The target is a DUF2188 domain-containing protein, or possibly one domain of it: MSESTVRCWLVKREFGDRNIVTIVYATPDGTQYQRRERSSTALQTGSPVTAAADIPESDLEAVSDDEIRERYATEATRTANQYDPDEPI

The starting binder is an antibody Fv: VH: EVKLEESGGGLVQPGGSMKLSCAASGFTFKNYVINWVRQSPEKGLEWVAEITNGMLGLAIYYAESVKERFTILRDDSKSSVYLQMNSLRAEDTGIYYCSRLKAMVSKGNSLLLDVWGAGTTVTVSS VL: DIQMTQSPTSLSASVGETVTITCRTSENIELQITWYQQKQGKSPQVLVYNAKYLLDGVPSRFSGSGSGTQYSLKINSLQPEDFGTYYCQHYHKNRMTFGGGTKLEIK

This is the structural model for those sequences.
Amino acid sequence: MSESTVRCWLVKREFGDRNIVTIVYATPDGTQYQRRERSSTALQTGSPVTAAADIPESDLEAVSDDEIRERYATEATRTANQYDPDEPI
Amino acid sequence: EVKLEESGGGLVQPGGSMKLSCAASGFTFKNYVINWVRQSPEKGLEWVAEITNGMLGLAIYYAESVKERFTILRDDSKSSVYLQMNSLRAEDTGIYYCSRLKAMVSKGNSLLLDVWGAGTTVTVSS
Amino acid sequence: DIQMTQSPTSLSASVGETVTITCRTSENIELQITWYQQKQGKSPQVLVYNAKYLLDGVPSRFSGSGSGTQYSLKINSLQPEDFGTYYCQHYHKNRMTFGGGTKLEIK
């Protein structure tokens, strides 16, 4: 069983309280995203955070706010401009 | 209405310092990457500096011609960006604009400056 | 850094003429070029993005074209309000580059 994926780019990595890191990948047009929350420990011992991720369409959520869509589009485009997809950031 | 307004320009001697301000209104300032661009008759538009919105960590980039002399700063609580200019030279004379970065993604991936202030004039002269 | 060489630096033309402004780049920029119009005493405004698409409200007498390392802005049937300076621009890896500008004067 396979599901189509969309190449998404890192738009947010924010270190919060209690060693929780919020990671957001978004489609290049900023209309869809996937939010991940990881512990700092899980990031140290797991796979690195890469510039892009191929995300199943069913795991993407719509961005409803126009300014957030613009923000994500800008950051996704900047990340894609600066890094190769598999490059650790 | 989306608006950027520069201030702080004026006359300054070579070797002097000056701080420019840019106040934003009508949009959520902290979400946007901001640039300074200057303009002179000899060079036209010349990019000066960029400060990111901090979502992937705050990052700052400078044109080589101003690196180590200029400092860009932002204060999201005041919806403002600043340009501290030190060791000013005659070639720094010009109109200084702040502007916000936007990706045009519906028909491509260009990054451009969609909103500009009216500019503030800096004159470096003895 | 990507260099952008804009030509001509200055251009005089009569109302009704067609003019073309060219921007050459040191590297392939894959259509990621923006054209700005700056009228005297005003700040620049986006005219054309992604090489060929007009921003809303821009008259259809403007057109952009090109690929690779060479791009053009064409103004058909020049009008008095088209007087001003035109700049091409590209953004690459957190650095923005403008062409040197083309001052368009009406004869």

Residues are numbered sequentially along each chain. The site on the target combines a helical stretch from E67 to N81, a strand from L10 to R13, and loop residues P28, D29 and Q82. All structures and binding outcomes here are computed predictions, with no measured affinities behind them. Each design is compared with the current lead, initially the starting antibody.

Suppose you are considering ordering the light-chain K93S design. Is it predicted to bind better or worse than the current lead?

Prediction: Far worse. Light-chain K93, in CDR-L3, hydrogen-bonds to target N81 through its backbone. Serine could make that bond too, yet the model cannot place this design reliably, a loss the contacts do not explain.

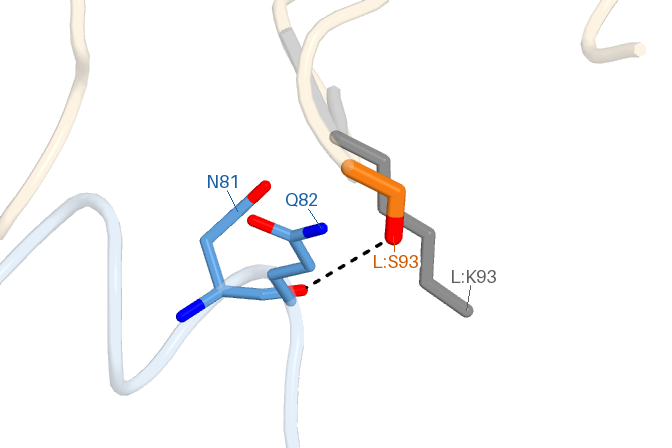
Light-chain K93S beside target N81 and Q82, with the old side chain gray, the new one orange and target residues blue. Here and below, any dashes link polar atoms that lie close in one sampled model; the description keeps to bonds found in a majority of the models.

Would heavy-chain T52Q, V105H and L111Q be expected to bind less well than the current lead?

Prediction: Yes, much less well. In the binder, T52 of CDR-H2 grazes target R78, while in CDR-H3, V105 rests against target D29 and A73, and L111 against target T77 and R78. No dependable complex emerges. Polar replacements may spoil the close nonpolar fit, though none is tested alone.

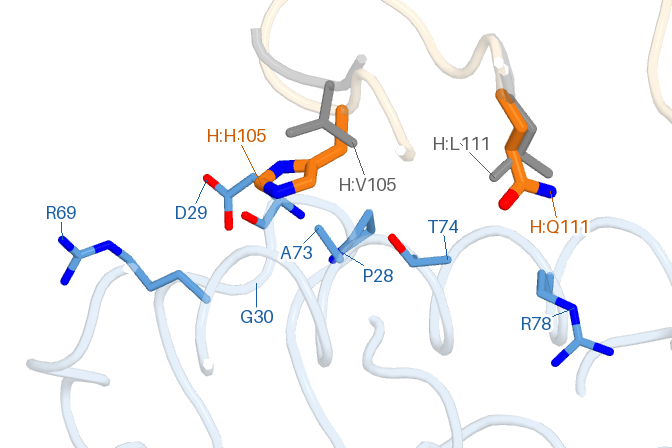
Heavy-chain V105H and L111Q overlaid on the earlier pose, near target D29, A73 and R78.

Could heavy-chain R100Y, L101A and A103L boost predicted affinity?

Prediction: No, they likely reduce it sharply. Within the binder's CDR-H3, R100 skims target E70, L101 lies against target T74 and R78, and A103 sits on target T74 and T77, with a backbone hydrogen bond to the former. The new arrangement is uncertain. Removing a positive charge near a glutamate and redistributing bulk along the helix could both contribute.

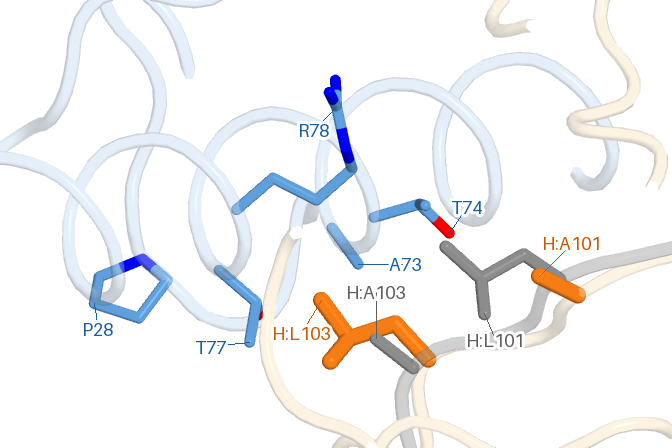
Heavy-chain A103L and L101A overlaid on the earlier pose, near target T74, T77 and R78.

Do heavy-chain Y32R, L56N and A103M, with light-chain H92S, affect modelled binding?

Prediction: They seem to: binding weakens greatly. Heavy-chain Y32, in CDR-H1, hydrogen-bonds to target E70, and heavy-chain L56 covers target L10, V11 and K12. Light-chain H92 only brushes target N81. Asparagine seems ill suited to the largely nonpolar strand patch, and methionine may crowd the helix, but without a trustworthy pose neither can be singled out.

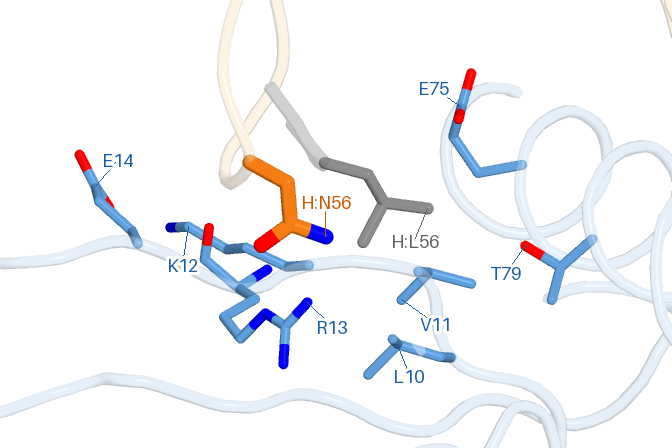
Heavy-chain L56N overlaid on the earlier pose, near target L10, V11 and K12.

Do heavy-chain F27W, K102L, A103R and L111F make a better predicted binder?

Prediction: No, a far worse one. Heavy-chain K102 forms a salt bridge with target E70, which leucine cannot do. The other replacements add bulk at the fringe near target E67 and against target T74, T77 and R78. Lost charge pairing and crowding are both plausible, and the resulting placement is unreliable.

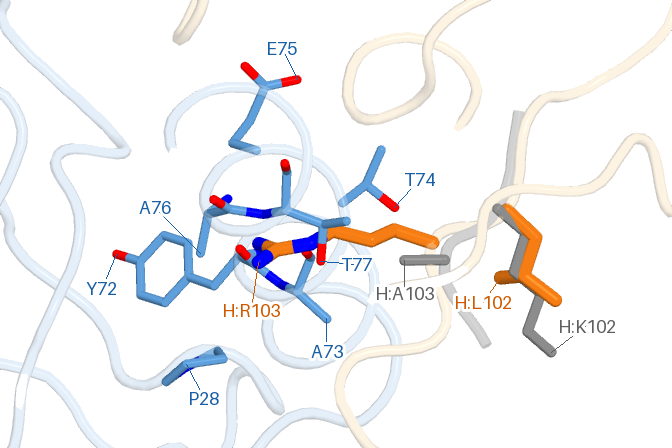
Heavy-chain A103R and K102L overlaid on the earlier pose, near target A73, T74 and T77.

If you ordered heavy-chain V33T, T52S and L111F, should you expect better or worse binding?

Prediction: Worse, by a wide margin. Heavy-chain V33 lightly touches target E75 and R78, and heavy-chain T52 is also at the edge of that arginine. No convincing pose results. L111F again puts a rigid ring where leucine fits against the helix, making it a suspect without isolating it.

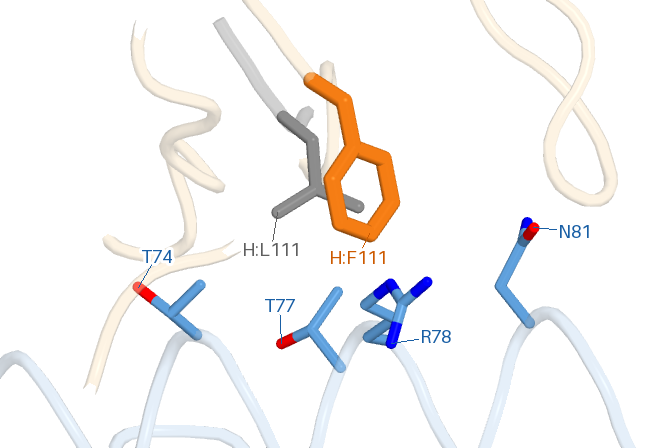
Heavy-chain L111F beside target T74, T77, R78 and N81.

Would heavy-chain V105I be predicted to bind less well than the current lead?

Prediction: Yes, less well. Isoleucine keeps valine's contacts with target D29 and A73, and heavy-chain L111 even gains one with target N81. The contacts therefore do not explain the drop. One inference is that this spot between target loop and helix has little use for an extra carbon.

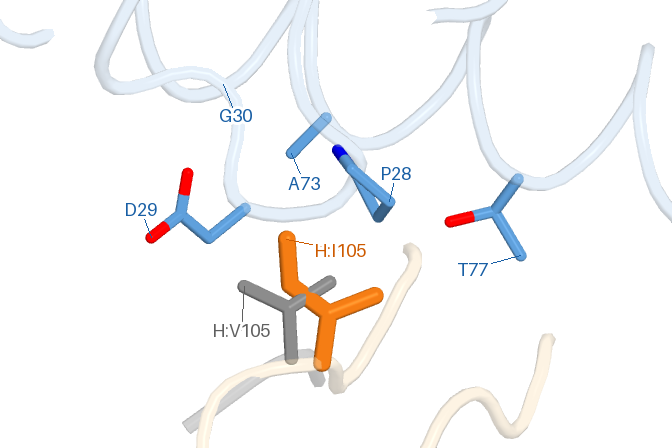
Heavy-chain V105I beside target P28, D29 and A73.

Could heavy-chain F27N, T52Q, M55Y and A103H raise predicted affinity?

Prediction: No, it likely falls steeply. Heavy-chain M55, in CDR-H2, nestles among target K12, R71 and Y72, and its backbone hydrogen-bonds to the backbone of target R13. Tyrosine may be too broad there, as may histidine against target T74. The other replacements alter marginal contacts with target E67 and R78. The model settles on no clear complex.

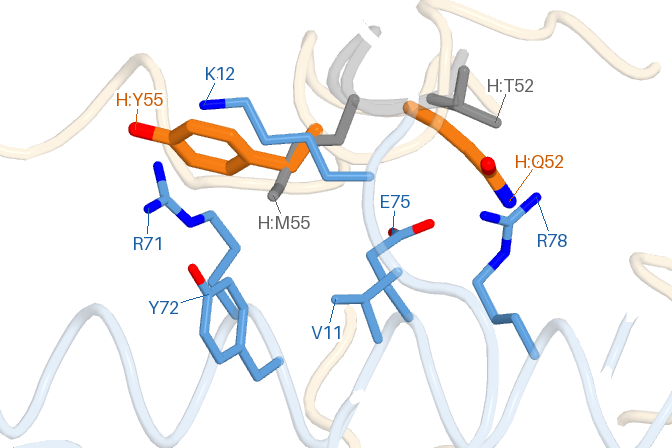
Heavy-chain M55Y and T52Q overlaid on the earlier pose, near target K12, R71, Y72 and R78.

Is modelled binding affected by heavy-chain T52L and L56M with light-chain Y91W and N94D?

Prediction: It seems so: binding weakens severely. Light-chain Y91 hydrogen-bonds to target R78 and loses its hydroxyl on becoming tryptophan. Light-chain N94, loosely beside target R78, N81 and Q82, becomes charged. The heavy-chain replacements add bulk near target R78 and reshape the contact with the strand. With the pose in doubt, the cause stays open.

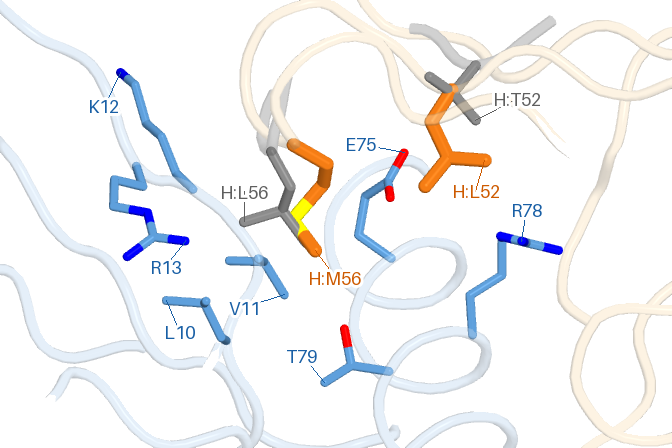
Heavy-chain L56M and T52L beside target L10, V11, K12 and R78.

Do heavy-chain E50P and T52R with light-chain N94V improve the binder in the model?

Prediction: No, they make it much worse. All of these positions border target R78. Removing the glutamate and adding an arginine makes its surroundings more positive, which probably repels it, and proline may distort the binder's backbone. No reliable structure is available to check this.

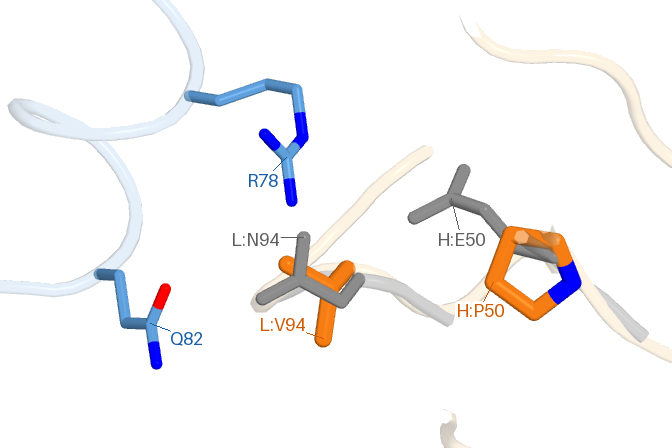
Light-chain N94V and heavy-chain E50P overlaid on the earlier pose, near target R78 and Q82.

Before ordering light-chain K93E, would you expect better or worse binding?

Prediction: Far worse. As with serine, the complex becomes uncertain, although the original bond to target N81 uses only backbone. Both neutral and acidic replacements fare badly, suggesting that lysine's charge or length matters, perhaps because the target is acidic overall.

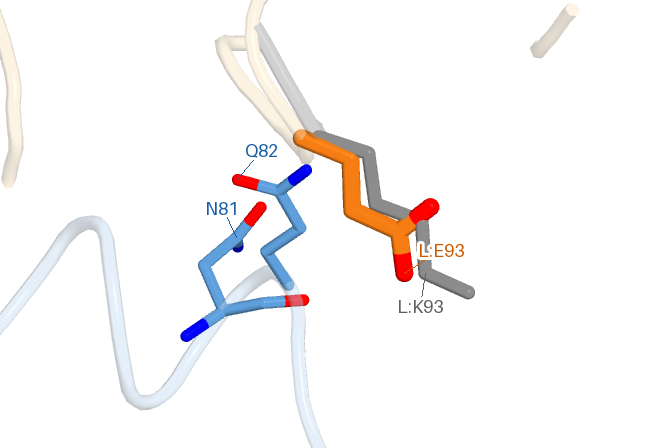
Light-chain K93E overlaid on the earlier pose, near target N81 and Q82.

Would heavy-chain T52S with light-chain E30N and N94S be expected to bind less well than the current lead?

Prediction: No, it would bind better. Light-chain S94 hydrogen-bonds to target Q82, which asparagine only brushed. Heavy-chain S52 still grazes target R78, and light-chain position 30, in CDR-L1, has no lasting contact before or after. Elsewhere, heavy-chain V33 settles against target R78 and heavy-chain L56 reaches target R13. Small serines may allow a closer fit, but credit belongs to the set, since T52S also appeared in a much poorer design. This becomes the current lead.

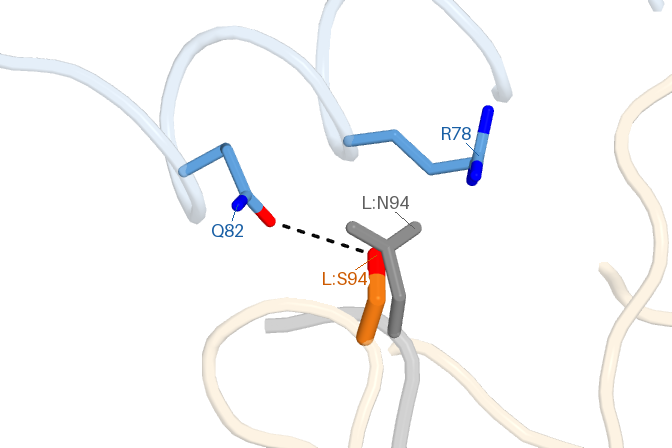
Light-chain N94S beside target R78 and Q82.

Could heavy-chain F27W, S52T and L101M with light-chain Y91G strengthen predicted binding?

Prediction: No, they likely weaken it greatly. In the current lead, heavy-chain L101 leans on target R78, while the other positions only skim target E67, R78 or N81. Those contacts say little about why the pose becomes doubtful. Exchanging tyrosine for glycine may remove support within the antibody itself.

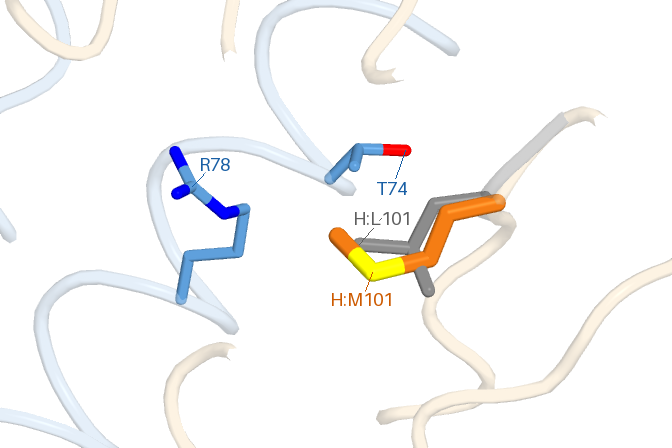
Heavy-chain L101M overlaid on the earlier pose, near target T74 and R78.

Do heavy-chain F27M, N53S and A103Y alter modelled binding?

Prediction: They seem to: it drops a long way. Heavy-chain F27 is peripheral, near target E67, whereas heavy-chain N53 hydrogen-bonds to target E75. Tyrosine introduces a large ring where alanine meets target T74 and T77. The placement is uncertain, and crowding is again plausible but unproven.

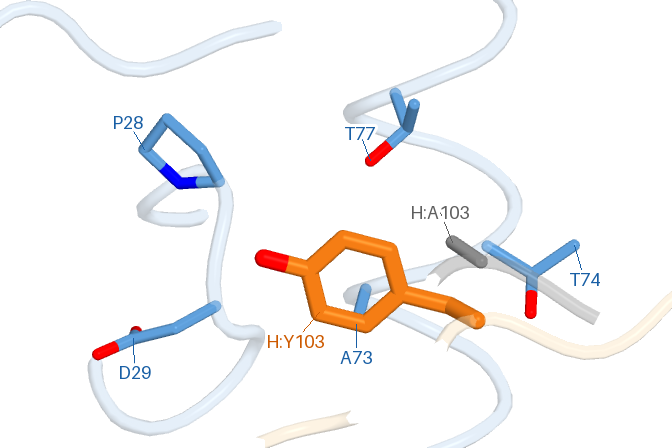
Heavy-chain A103Y beside target A73, T74 and T77.

Does heavy-chain A103V make this a better predicted binder?

Prediction: Yes, it does. Contact shifts from target T74 and T77 to target A73 and T74. Heavy-chain N109 now lies against target T77 and hydrogen-bonds to it and to the backbone of target P28, and heavy-chain D114 no longer sits close to the like charge of target E70. Heavy-chain T28 loses its backbone bond to target E67, and heavy-chain V105 leaves target A73. Compact valine apparently fills a shallow space that longer side chains may overfill. This design becomes the current lead.

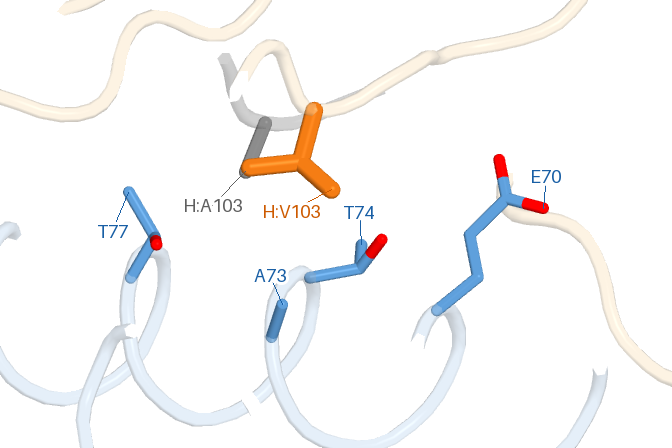
Heavy-chain A103V beside target E70, A73, T74 and T77.

Suppose you could order heavy-chain N53K and V105L with light-chain I29R and S94G. Is predicted binding better or worse?

Prediction: Worse. Heavy-chain position 53 trades its hydrogen bond to target E75 for a backbone-mediated one with target R71, and heavy-chain S52 gains one to target R78. Heavy-chain L105 still meets target D29, light-chain position 29 stays off the target, and light-chain G94, without a hydroxyl, only skims target N81 and Q82. The contacts offer no clear cause, though enlarging heavy-chain V105 also hurt with isoleucine.

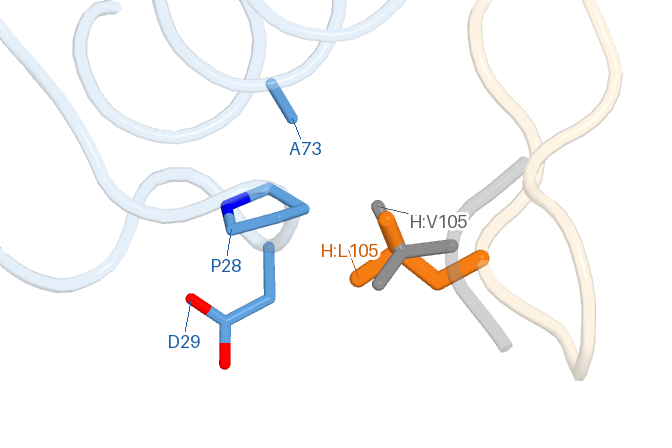
Heavy-chain V105L beside target P28, D29 and A73.

Would heavy-chain N53T, M55L and V105T with light-chain M96W be predicted to bind less well than the current lead?

Prediction: No, better. Heavy-chain L55 keeps methionine's contacts with target R71, Y72 and E75 and the backbone bond to target R13, while exchanging target V11 for K12. Heavy-chain T105 stays against target D29, where a valine-sized polar group may be more suitable. Heavy-chain N109 gains contact with target P28, and light-chain position 96 remains off the target.

The gain comes despite losses. Heavy-chain T53 gives up the hydrogen bond to target E75, and target R78 loses contact with heavy-chain L101 and L111 and its hydrogen bond to light-chain Y91. No single replacement can take the credit, and all are carried forward.

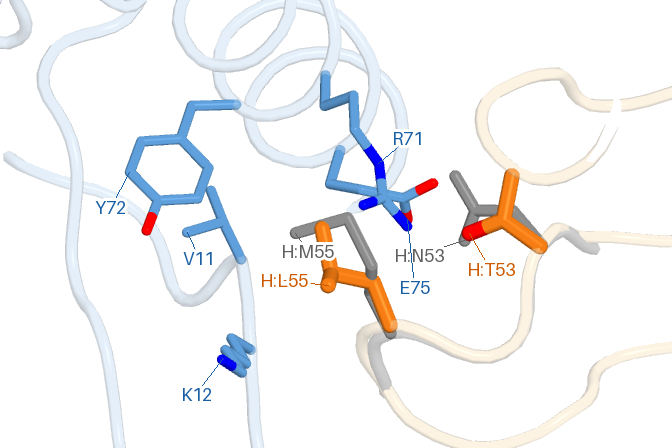
Heavy-chain M55L and N53T beside target K12, R71, Y72 and E75.

This last design is the best overall, with a confidently modelled interface and predicted binding far better than the start. It carries heavy-chain T52S, N53T, M55L, A103V and V105T, and light-chain E30N, N94S and M96W.

Its sequence is: VH: EVKLEESGGGLVQPGGSMKLSCAASGFTFKNYVINWVRQSPEKGLEWVAEISTGLLGLAIYYAESVKERFTILRDDSKSSVYLQMNSLRAEDTGIYYCSRLKVMTSKGNSLLLDVWGAGTTVTVSS VL: DIQMTQSPTSLSASVGETVTITCRTSENINLQITWYQQKQGKSPQVLVYNAKYLLDGVPSRFSGSGSGTQYSLKINSLQPEDFGTYYCQHYHKSRWTFGGGTKLEIK

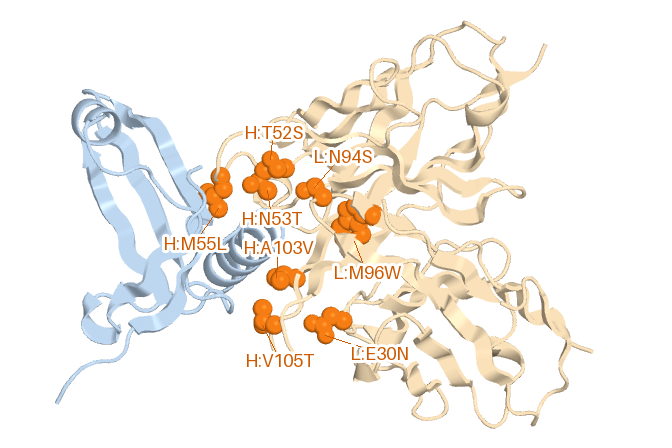
The final complex, with the target pale blue, the binder pale orange and changed side chains as orange spheres.

Against this target, the predictions favor aliphatic side chains at heavy-chain 55 and 56 along the target strand, and a compact valine at heavy-chain 103 against target A73 and T74. They favor a small residue at heavy-chain 105 beside target D29, with heavy-chain N109 and L111 meeting target T77. Opposite charges pair heavy-chain K102 with target E70 and heavy-chain E50 with target R78. Polar heavy-chain T28, N31 and Y32 hydrogen-bond to target E67, R71 and E70, while light-chain K93 and S94 hold target N81 and Q82.

The clearest things to avoid are replacing light-chain K93 and enlarging heavy-chain 105. Evidence from combined replacements also argues, less firmly, against long or aromatic side chains at heavy-chain 103, bulk at heavy-chain 52, and a ring at heavy-chain 111.